Antibody mutations against a putative zinc-finger protein

The target is a putative zinc-finger domain-containing protein from bacteria. The site is a largely helical surface that mixes hydrophobic side chains with acidic and basic ones.

Target sequence: MFICKDLVENMMDYIDNELDMKTLEELEKHTSECPECRAFVDTYKRMLELTGKLKDRSFVTPEIRERLKALLKSKIKPC

Starting antibody Fv: VH: QVQLVQSGAEVKKPGASVKVSCKAFGYTFTNYAIHWVRQAPGQGLEWVGWIYPKNGETNYAQKFQGRVTMTRDTSISTAYMELSRLRSDDTAVYYCAREGGLLTPGGIWGQGTMVTVSS VL: DIQMTQSPSSVSASVGDRVTIACRASESVSSFLNWYQQRPGKAPQLLIYAASRLQSGVPSRFSGSGSGTDFTLTINSLQPEDFATYYCQQSLSTPYTFGGGTKLEIK

This is the structural model for those sequences.
């Protein structure tokens, strides 16, 4: 079952502004039924919030950002 | 087809509580969060919180923490918002809104419930 | 809390005009920015989500742009039914705060 994995991959493309509207709409429709997908999106939003707040006061490198993303992926079960 | 229908207007005295209901039609109630938003007369929109009906998880704006309780009854596809220790500045129209998806908190809105708190 | 500032607070325009409404966040909200239309006496209705995506059924004369802290709603070829108040809302971090609103009056 690929649903949570597909969300993780498409949310990263969302940050890179690579998602088309059709894919985003299908993703939203599909993930609304899954509590673990909701938890992933909430965690991802917190990561974005924290990264934005730290931008002026810390060195958030691309490497650190990728390590945070990998940690978040390891905390979410496939659904 | 998708519709949210709210309970009727309420008039309350300061210190009382109010419980507003929001009945969902046309979709699987447990799949989408319900947000509550209020609007004082002539004012803008203020987010109160959300409830996820599948598991009952809630998130409240800090301003309402301790006074608001959001619940649901999945057997009748209905969400509730209870606000206690009412004061005059709680006078507002209270809306429920179903999320459009994980990215959009206000996809479908109820008609609103006027709550008037007068001394 | 993330504060949302809308400008202008009101605007008068004629049918056929282009209108632009601005929304600024006090800190980055990425693309988690929504636009709502509210007609007098009615509930709000979603127009735009994820900064630039049109909700189903919304006319293409509406468009949204921006990311981070600065966002705009544009209405091309204004129609009489567009007389309403418009609100932005960030949905990155709770509380999901709204802008103060922009009242659009049709001359």
């Amino acid at each position: 079952m690929f649903i949570c994995k597909d969300l993780v991959e498409n949310m990263m493309d969302y940050i890179d502004n690579e998602l088309d509207m059709k894919t985003l709409e299908e993703l939203e429709k599909h993930t609304s039924e899954c509590p673990e997908c909701r938890a992933f999106v909430d965690t991802y939003k917190r990561m974005l919030e924290l990264t934005g707040k730290l931008k002026d006061r810390s060195f958030v490198t691309p490497e650190i950002r990728e390590r945070l993303k990998a940690l978040l992926k390891s905390k979410i079960k496939p659904c | 087809q998708v519709q949210l229908v709210q309970s009727g207007a309420e008039v309350k005295k300061p210190g009382a509580s109010v419980k507003v209901s929001c009945k969902a039609f046309g979709y699987t109630f447990t799949n989408y969060a319900i947000h509550w938003v209020r609007q004082a007369p002539g004012q803008g929109l203020e987010w109160v919180g959300w409830i996820y009906p599948k598991n009952g998880e809630t998130n409240y704006a800090q301003k309402f923490q301790g006074r608001v309780t959001m619940t649901r009854d999945t057997s009748i596809s209905t969400a509730y918002m209870e606000l206690s220790r009412l004061r005059s500045d709680d006078t507002a129209v209270y809306y429920c809104a179903r999320e459009g998806g994980l990215l959009t908190p206000g996809g479908i809105w109820g008609q609103g419930t006027m709550v008037t708190v007068s001394s | 809390d993330i504060q949302m500032t809308q400008s202008p607070s009101s605007v008068s325009a004629s049918v056929g005009d282009r209108v632009t409404i601005a929304c600024r966040a006090s800190e980055s909200v990425s693309s988690f920015l929504n636009w709502y239309q509210q007609r007098p006496g009615k509930a709000p209705q979603l127009l735009i989500y994820a900064a630039s995506r049109l909700q189903s059924g919304v006319p293409s004369r509406f468009s949204g742009s921006g990311s981070g802290t600065d966002f705009t709603l544009t209405i091309n070829s204004l129609q009489p039914e567009d007389f309403a108040t418009y609100y932005c809302q960030q949905s990155l971090s709770t509380p999901y705060t709204f802008g103060g609103g922009t009242k659009l009056e049709i001359k």

All structures here are models, and all effects on binding are computed estimates that have not been tested by experiment. Heavy- and light-chain residues carry the prefixes H: and L:, target residues have none, and numbering runs sequentially along each chain. Each variant is built on and compared with the working design, the best one so far.

What does H:Glu99Pro + L:Leu92Phe do to the starting design? Predicted binding is weaker, and the pair is dropped. In CDR-H3, H:Glu99 forms a salt bridge with Arg38, while L:Leu92 in CDR-L3 rests against Lys45, Leu48 and Glu49. The variant cannot be placed reliably, so the lost charge, proline's rigidity and phenylalanine's bulk are only possible causes.

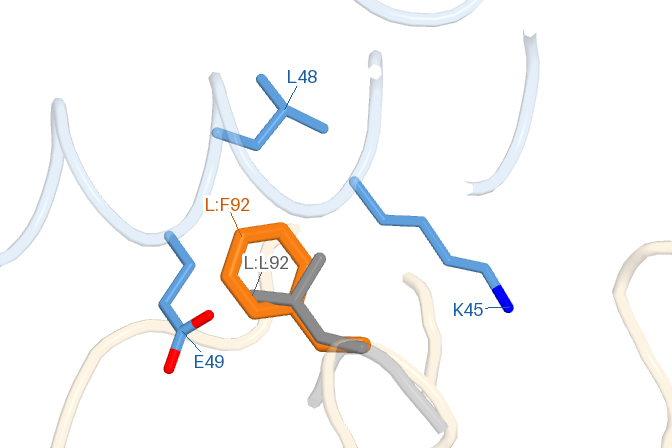
L:Leu92Phe is overlaid on the earlier pose beside Lys45, Leu48 and Glu49, with the old side chain gray, the new one orange and target residues blue. Each close-up shows one of several predicted models, with close polar atoms joined by dashes; only those that persist from model to model count as bonds in the text.

How does H:Tyr52Met + L:Ser91Glu fare? It is predicted to bind worse. H:Tyr52 in CDR-H2 lies against Arg38, and the backbone of L:Ser91 in CDR-L3 hydrogen-bonds to Lys45. Losing the ring or burying a new charge could be costly, but no dependable model of the variant shows which.

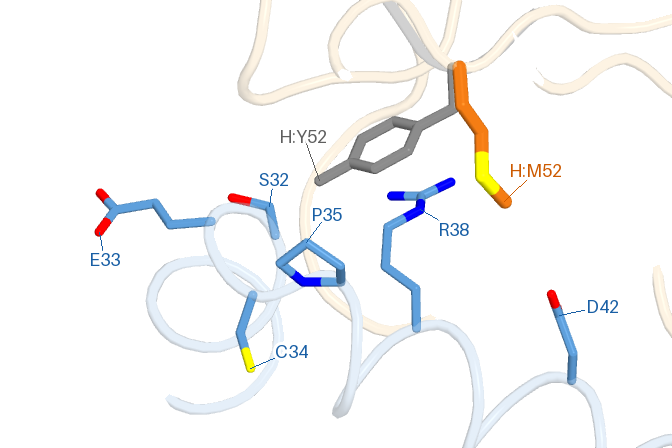
H:Tyr52Met is overlaid on the earlier pose near Pro35 and Arg38.

What follows from H:Asn31Ser in CDR-H1? The mutation is predicted to be neutral and is not kept. Asparagine packs against Glu33, whereas the shorter serine only grazes Ser32, Glu33 and Arg38. The original contact therefore seems to contribute little.

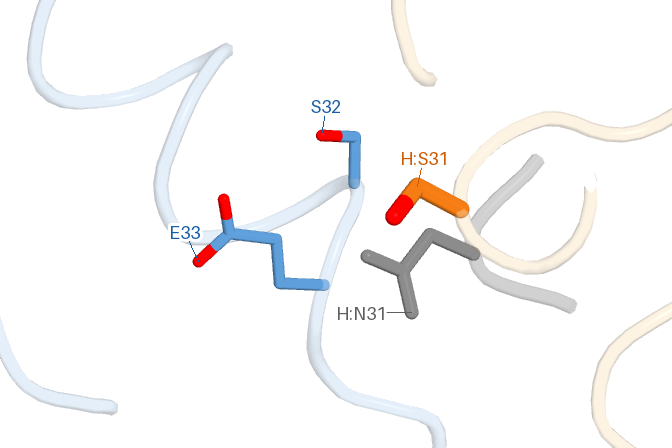
H:Asn31Ser is shown with Ser32 and Glu33.

How does CDR-L3 respond to L:Leu92Trp + L:Ser93Asn? The modelled interaction gets weaker. The pair replaces both the leucine beside Lys45, Leu48 and Glu49 and a serine that hydrogen-bonds to Glu49. Tryptophan may be too large here, although the variant's placement is uncertain and either mutation could be responsible.

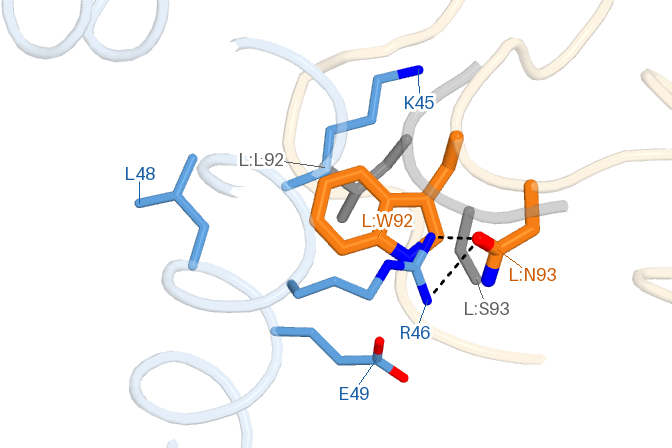
L:Leu92Trp + L:Ser93Asn is shown with Lys45, Arg46, Leu48 and Glu49.

What is the effect of H:Leu102Val in CDR-H3? Predicted binding is about the same, so leucine stays. Leucine contacts Thr31 and Val41, and valine contacts Arg38 and Val41, preserving a hydrophobic pairing. Elsewhere, H:Thr104 gains a hydrogen bond to Glu28 while L:Arg53 loses its packing with Leu24, changes that may offset each other.

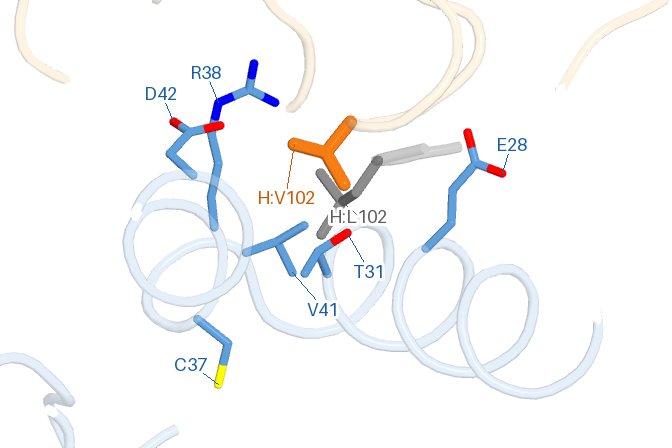
H:Leu102Val is shown with Thr31, Arg38 and Val41.

What happens with L:Ser31Gly in CDR-L1? The modelled interaction is essentially unchanged, and serine is retained. It has no consistent target contact in the working design, and glycine merely brushes Ile15, so removing the side chain appears to cost little.

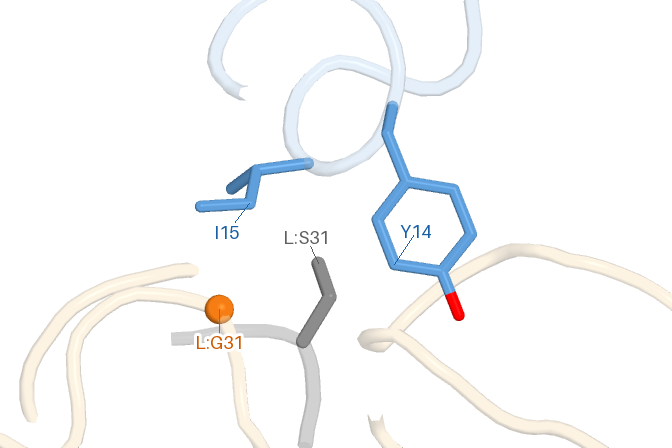
L:Ser31Gly is shown with Tyr14 and Ile15.

How does H:Tyr52Leu + L:Leu54His compare? The pair is predicted to be neutral and is set aside. H:Leu52 packs against Arg38 as tyrosine does, suggesting that a ring is not essential there. In CDR-L2, histidine gives up only a glancing contact with Met21.

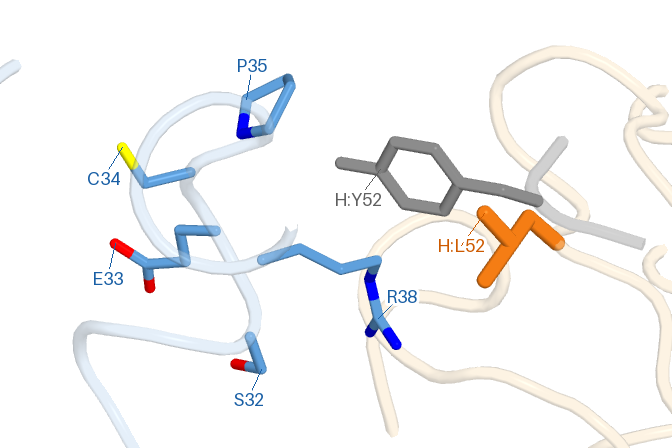
H:Tyr52Leu is shown with Ser32, Pro35 and Arg38.

What does L:Ser30Tyr do in CDR-L1? This variant is predicted to bind better and becomes the working design. Serine scarcely reaches Leu48, but tyrosine packs against both Ile15 and Leu48 and hydrogen-bonds to the Leu48 backbone. A large ring with a polar tip plausibly suits this hydrophobic patch and its exposed backbone. Elsewhere, H:Tyr52 gains a hydrogen bond to the Ser32 backbone, while L:Glu27 comes close to the similarly charged Glu49.

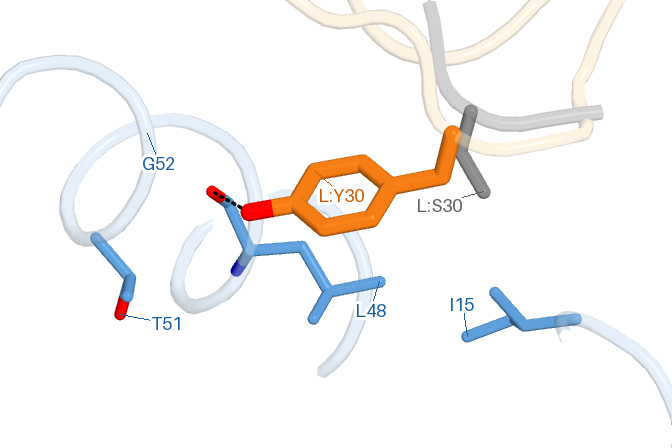
L:Ser30Tyr is shown with Ile15, Leu48, Thr51 and Gly52.

What comes of H:Tyr52Arg? It is predicted to be deleterious. Tyrosine packs against Pro35 and Arg38 and bonds to the Ser32 backbone. Arginine instead forms a salt bridge with Asp42, but also brings its positive charge near Arg38. Repulsion and the lost contacts probably outweigh the new bridge.

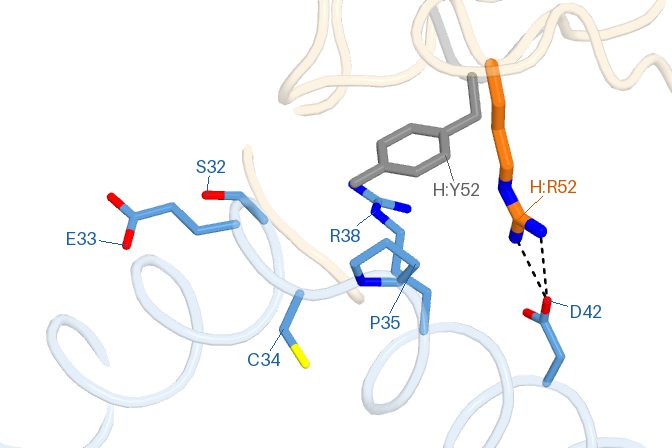
H:Tyr52Arg is shown with Ser32, Pro35, Arg38 and Asp42.

How does H:Glu99His + L:Arg53Asn fare? Predicted binding is far weaker. The pair removes the acidic partner of Arg38 along with a CDR-L2 arginine that contacts Leu24 and hydrogen-bonds to the Leu19 backbone. No reliable complex emerges. Both variants lacking H:Glu99 do worse, which suggests its salt bridge matters, but each carries a second mutation.

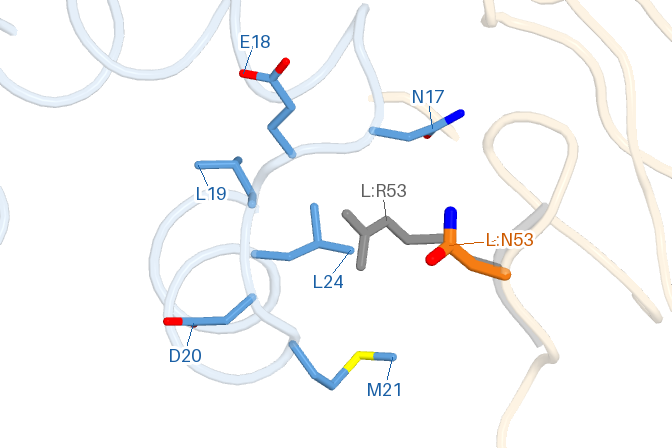
L:Arg53Asn is overlaid on the earlier pose near Leu19, Met21 and Leu24.

What is the result of H:Leu102Phe + L:Thr94Tyr? The modelled interaction gets stronger, and both mutations are carried forward. H:Leu102 contacts Thr31, Arg38 and Val41, whereas phenylalanine here reaches Met11, Leu27, Glu28 and Val41, keeping the backbone hydrogen bond to Glu28. In CDR-L3, threonine has no steady partner, but L:Tyr94 hydrogen-bonds to Asp42 and lies against Asp42 and Arg46. The L:Leu92 backbone also gains a bond to Arg46, and L:Glu27 is no longer close to Glu49. Either ring may help by covering more of the target, but their contributions cannot be separated.

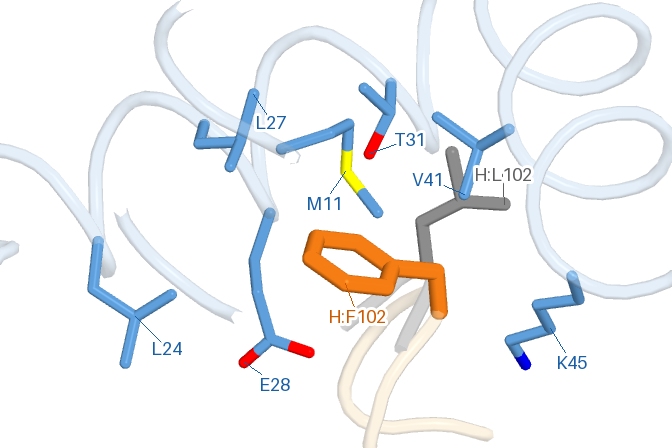
H:Leu102Phe is shown with Met11, Leu27, Glu28 and Val41.

How does CDR-H3 respond to H:Phe102Asp + H:Leu103Lys? The variant is predicted to bind far worse. H:Phe102 meets mostly hydrophobic residues, H:Leu103 rests against Tyr14 and Glu28, and both backbones bond to Glu28. The new contacts cannot be established, but stripping water from two charged side chains to fit this surface is likely to be expensive.

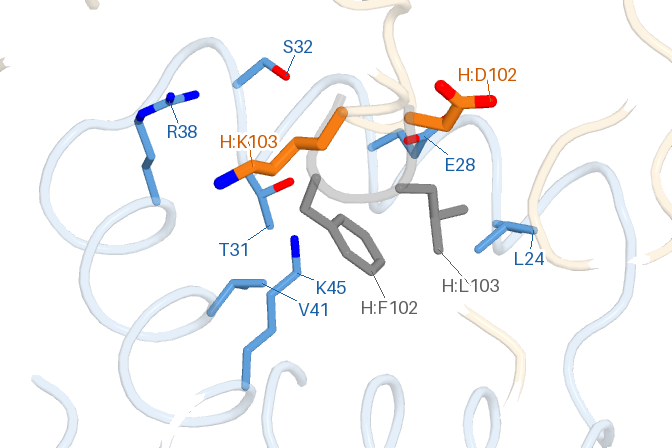
H:Phe102Asp + H:Leu103Lys is overlaid on the earlier pose near Glu28, Thr31 and Val41.

What happens with L:Leu92Tyr + L:Ser93Asn? The modelled interaction gets much weaker. Tyrosine makes hydrogen bonds with Lys45 and the Glu49 backbone, but loses leucine's packing with Leu48 and Glu49 and its backbone bond to Arg46. Asparagine only skims Arg46 and Glu49, without serine's hydrogen bond. L:Tyr30 also loses its packing with Ile15, as does L:Phe32 with Tyr14 and Leu48, suggesting that the pair unseats the neighbouring CDR-L1.

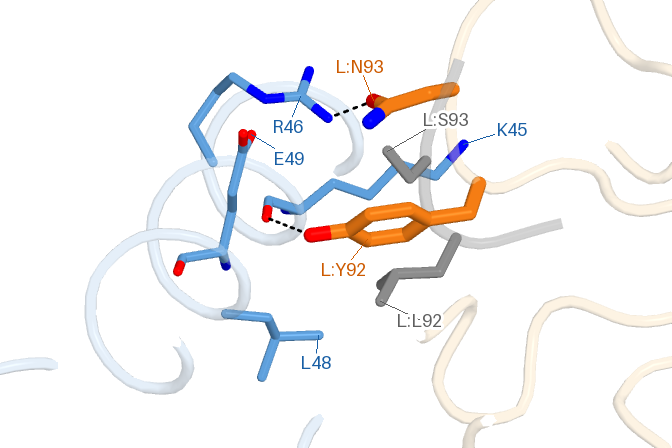
L:Leu92Tyr + L:Ser93Asn is shown with Lys45, Arg46, Leu48 and Glu49.

How does H:Gly100Lys + L:Ser93Ala compare? The pair is predicted to be beneficial and joins the working design. In CDR-H3, glycine grazes Glu28 and Ser32, and lysine only grazes Glu28. Alanine still packs against Glu49 but cannot keep serine's hydrogen bond, while H:Tyr52 gains one to the Glu33 backbone. Lysine might offer some attraction to Glu28, but the contacts do not clearly explain the gain or single out either mutation.

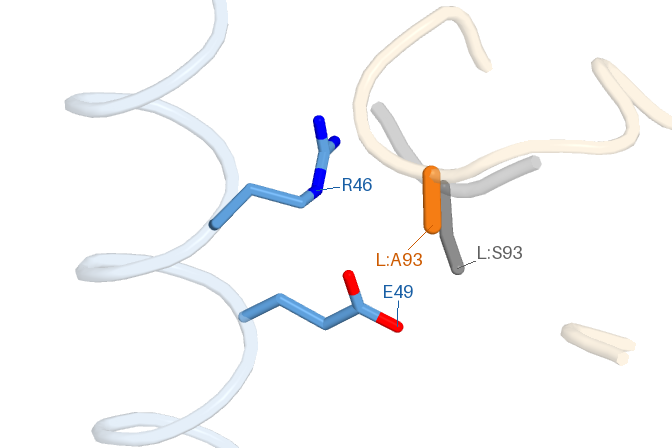
L:Ser93Ala is shown with Arg46 and Glu49.

What follows from L:Ser31Asn? Predicted binding hardly changes, so serine stays. In the current working design it hydrogen-bonds to the Ile15 backbone. Asparagine instead bonds to Asn17 and the Tyr14 backbone and packs against Ile15, and the L:Ala50 backbone gains a bond to Asn17. These additions may be balanced by the loss of packing between L:Phe32 and Met11 and between L:Arg53 and Met21.

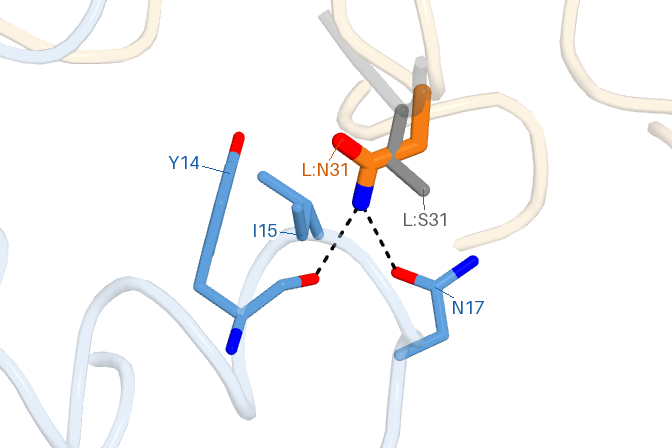
L:Ser31Asn is shown with Tyr14, Ile15 and Asn17.

What is the effect of H:Phe102Leu + L:Ala93Asp? It is predicted to be strongly deleterious. In the working design, H:Phe102 now lies against Thr31, Arg38, Val41 and Asp42, and L:Ala93 against Glu49. Leucine may fill less space, and aspartate may be repelled by Glu49. Both ideas remain tentative because the variant has no trustworthy modelled position.

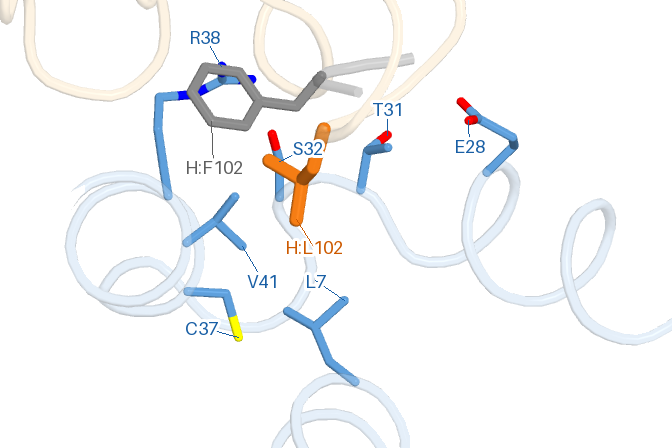
H:Phe102Leu is overlaid on the earlier pose near Thr31, Arg38 and Val41.

The best design overall carries H:Gly100Lys + H:Leu102Phe + L:Ser30Tyr + L:Ser93Ala + L:Thr94Tyr. It is predicted to bind far better than the start, and its interface is modelled with confidence.

Final sequence: VH: QVQLVQSGAEVKKPGASVKVSCKAFGYTFTNYAIHWVRQAPGQGLEWVGWIYPKNGETNYAQKFQGRVTMTRDTSISTAYMELSRLRSDDTAVYYCAREKGFLTPGGIWGQGTMVTVSS VL: DIQMTQSPSSVSASVGDRVTIACRASESVYSFLNWYQQRPGKAPQLLIYAASRLQSGVPSRFSGSGSGTDFTLTINSLQPEDFATYYCQQSLAYPYTFGGGTKLEIK

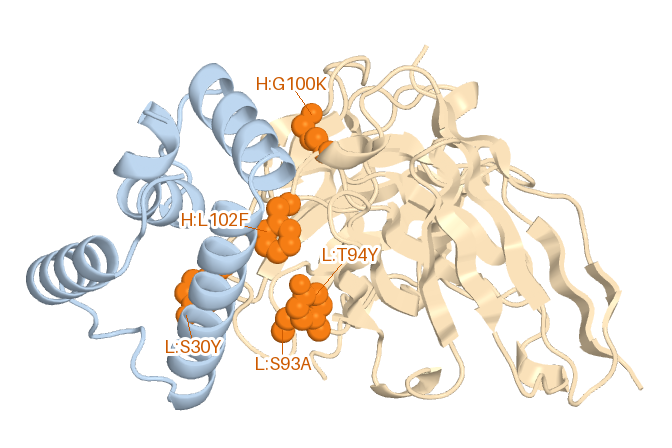
The final complex is shown with the target pale blue, the antibody pale orange and the side chains that differ from the start as orange spheres.

Against this target, the predictions favor broad hydrophobic contact with the helices, supported by well-placed polar groups. The clearest case is L:Tyr30 on Ile15 and Leu48, the only gain traced to a single mutation. H:Phe102 beside Val41 and L:Tyr94 beside Asp42 and Arg46 are favored as a pair, as are H:Lys100 and a small, uncharged L:Ala93. In the final model, H:Leu103 and L:Phe32 cover Met11 and Tyr14, the aliphatic L:Leu92 fits against Lys45, Leu48 and Glu49, and L:Arg53 holds the Leu19 backbone. Arg38 is met by an acid, H:Glu99, and an uncharged packing partner, H:Tyr52. H:Asn31 and L:Ser31 tolerate the replacements tried.

The predictions argue against arginine at H:52, beside Arg38. With less certainty, since the evidence comes from paired mutations, they also disfavor losing H:Glu99 or L:Arg53, charges at H:102 and H:103, acids at L:91 or L:93, and aromatic side chains at L:92. Added bulk appears most useful where it reaches uncovered target surface without disturbing the packing already in place.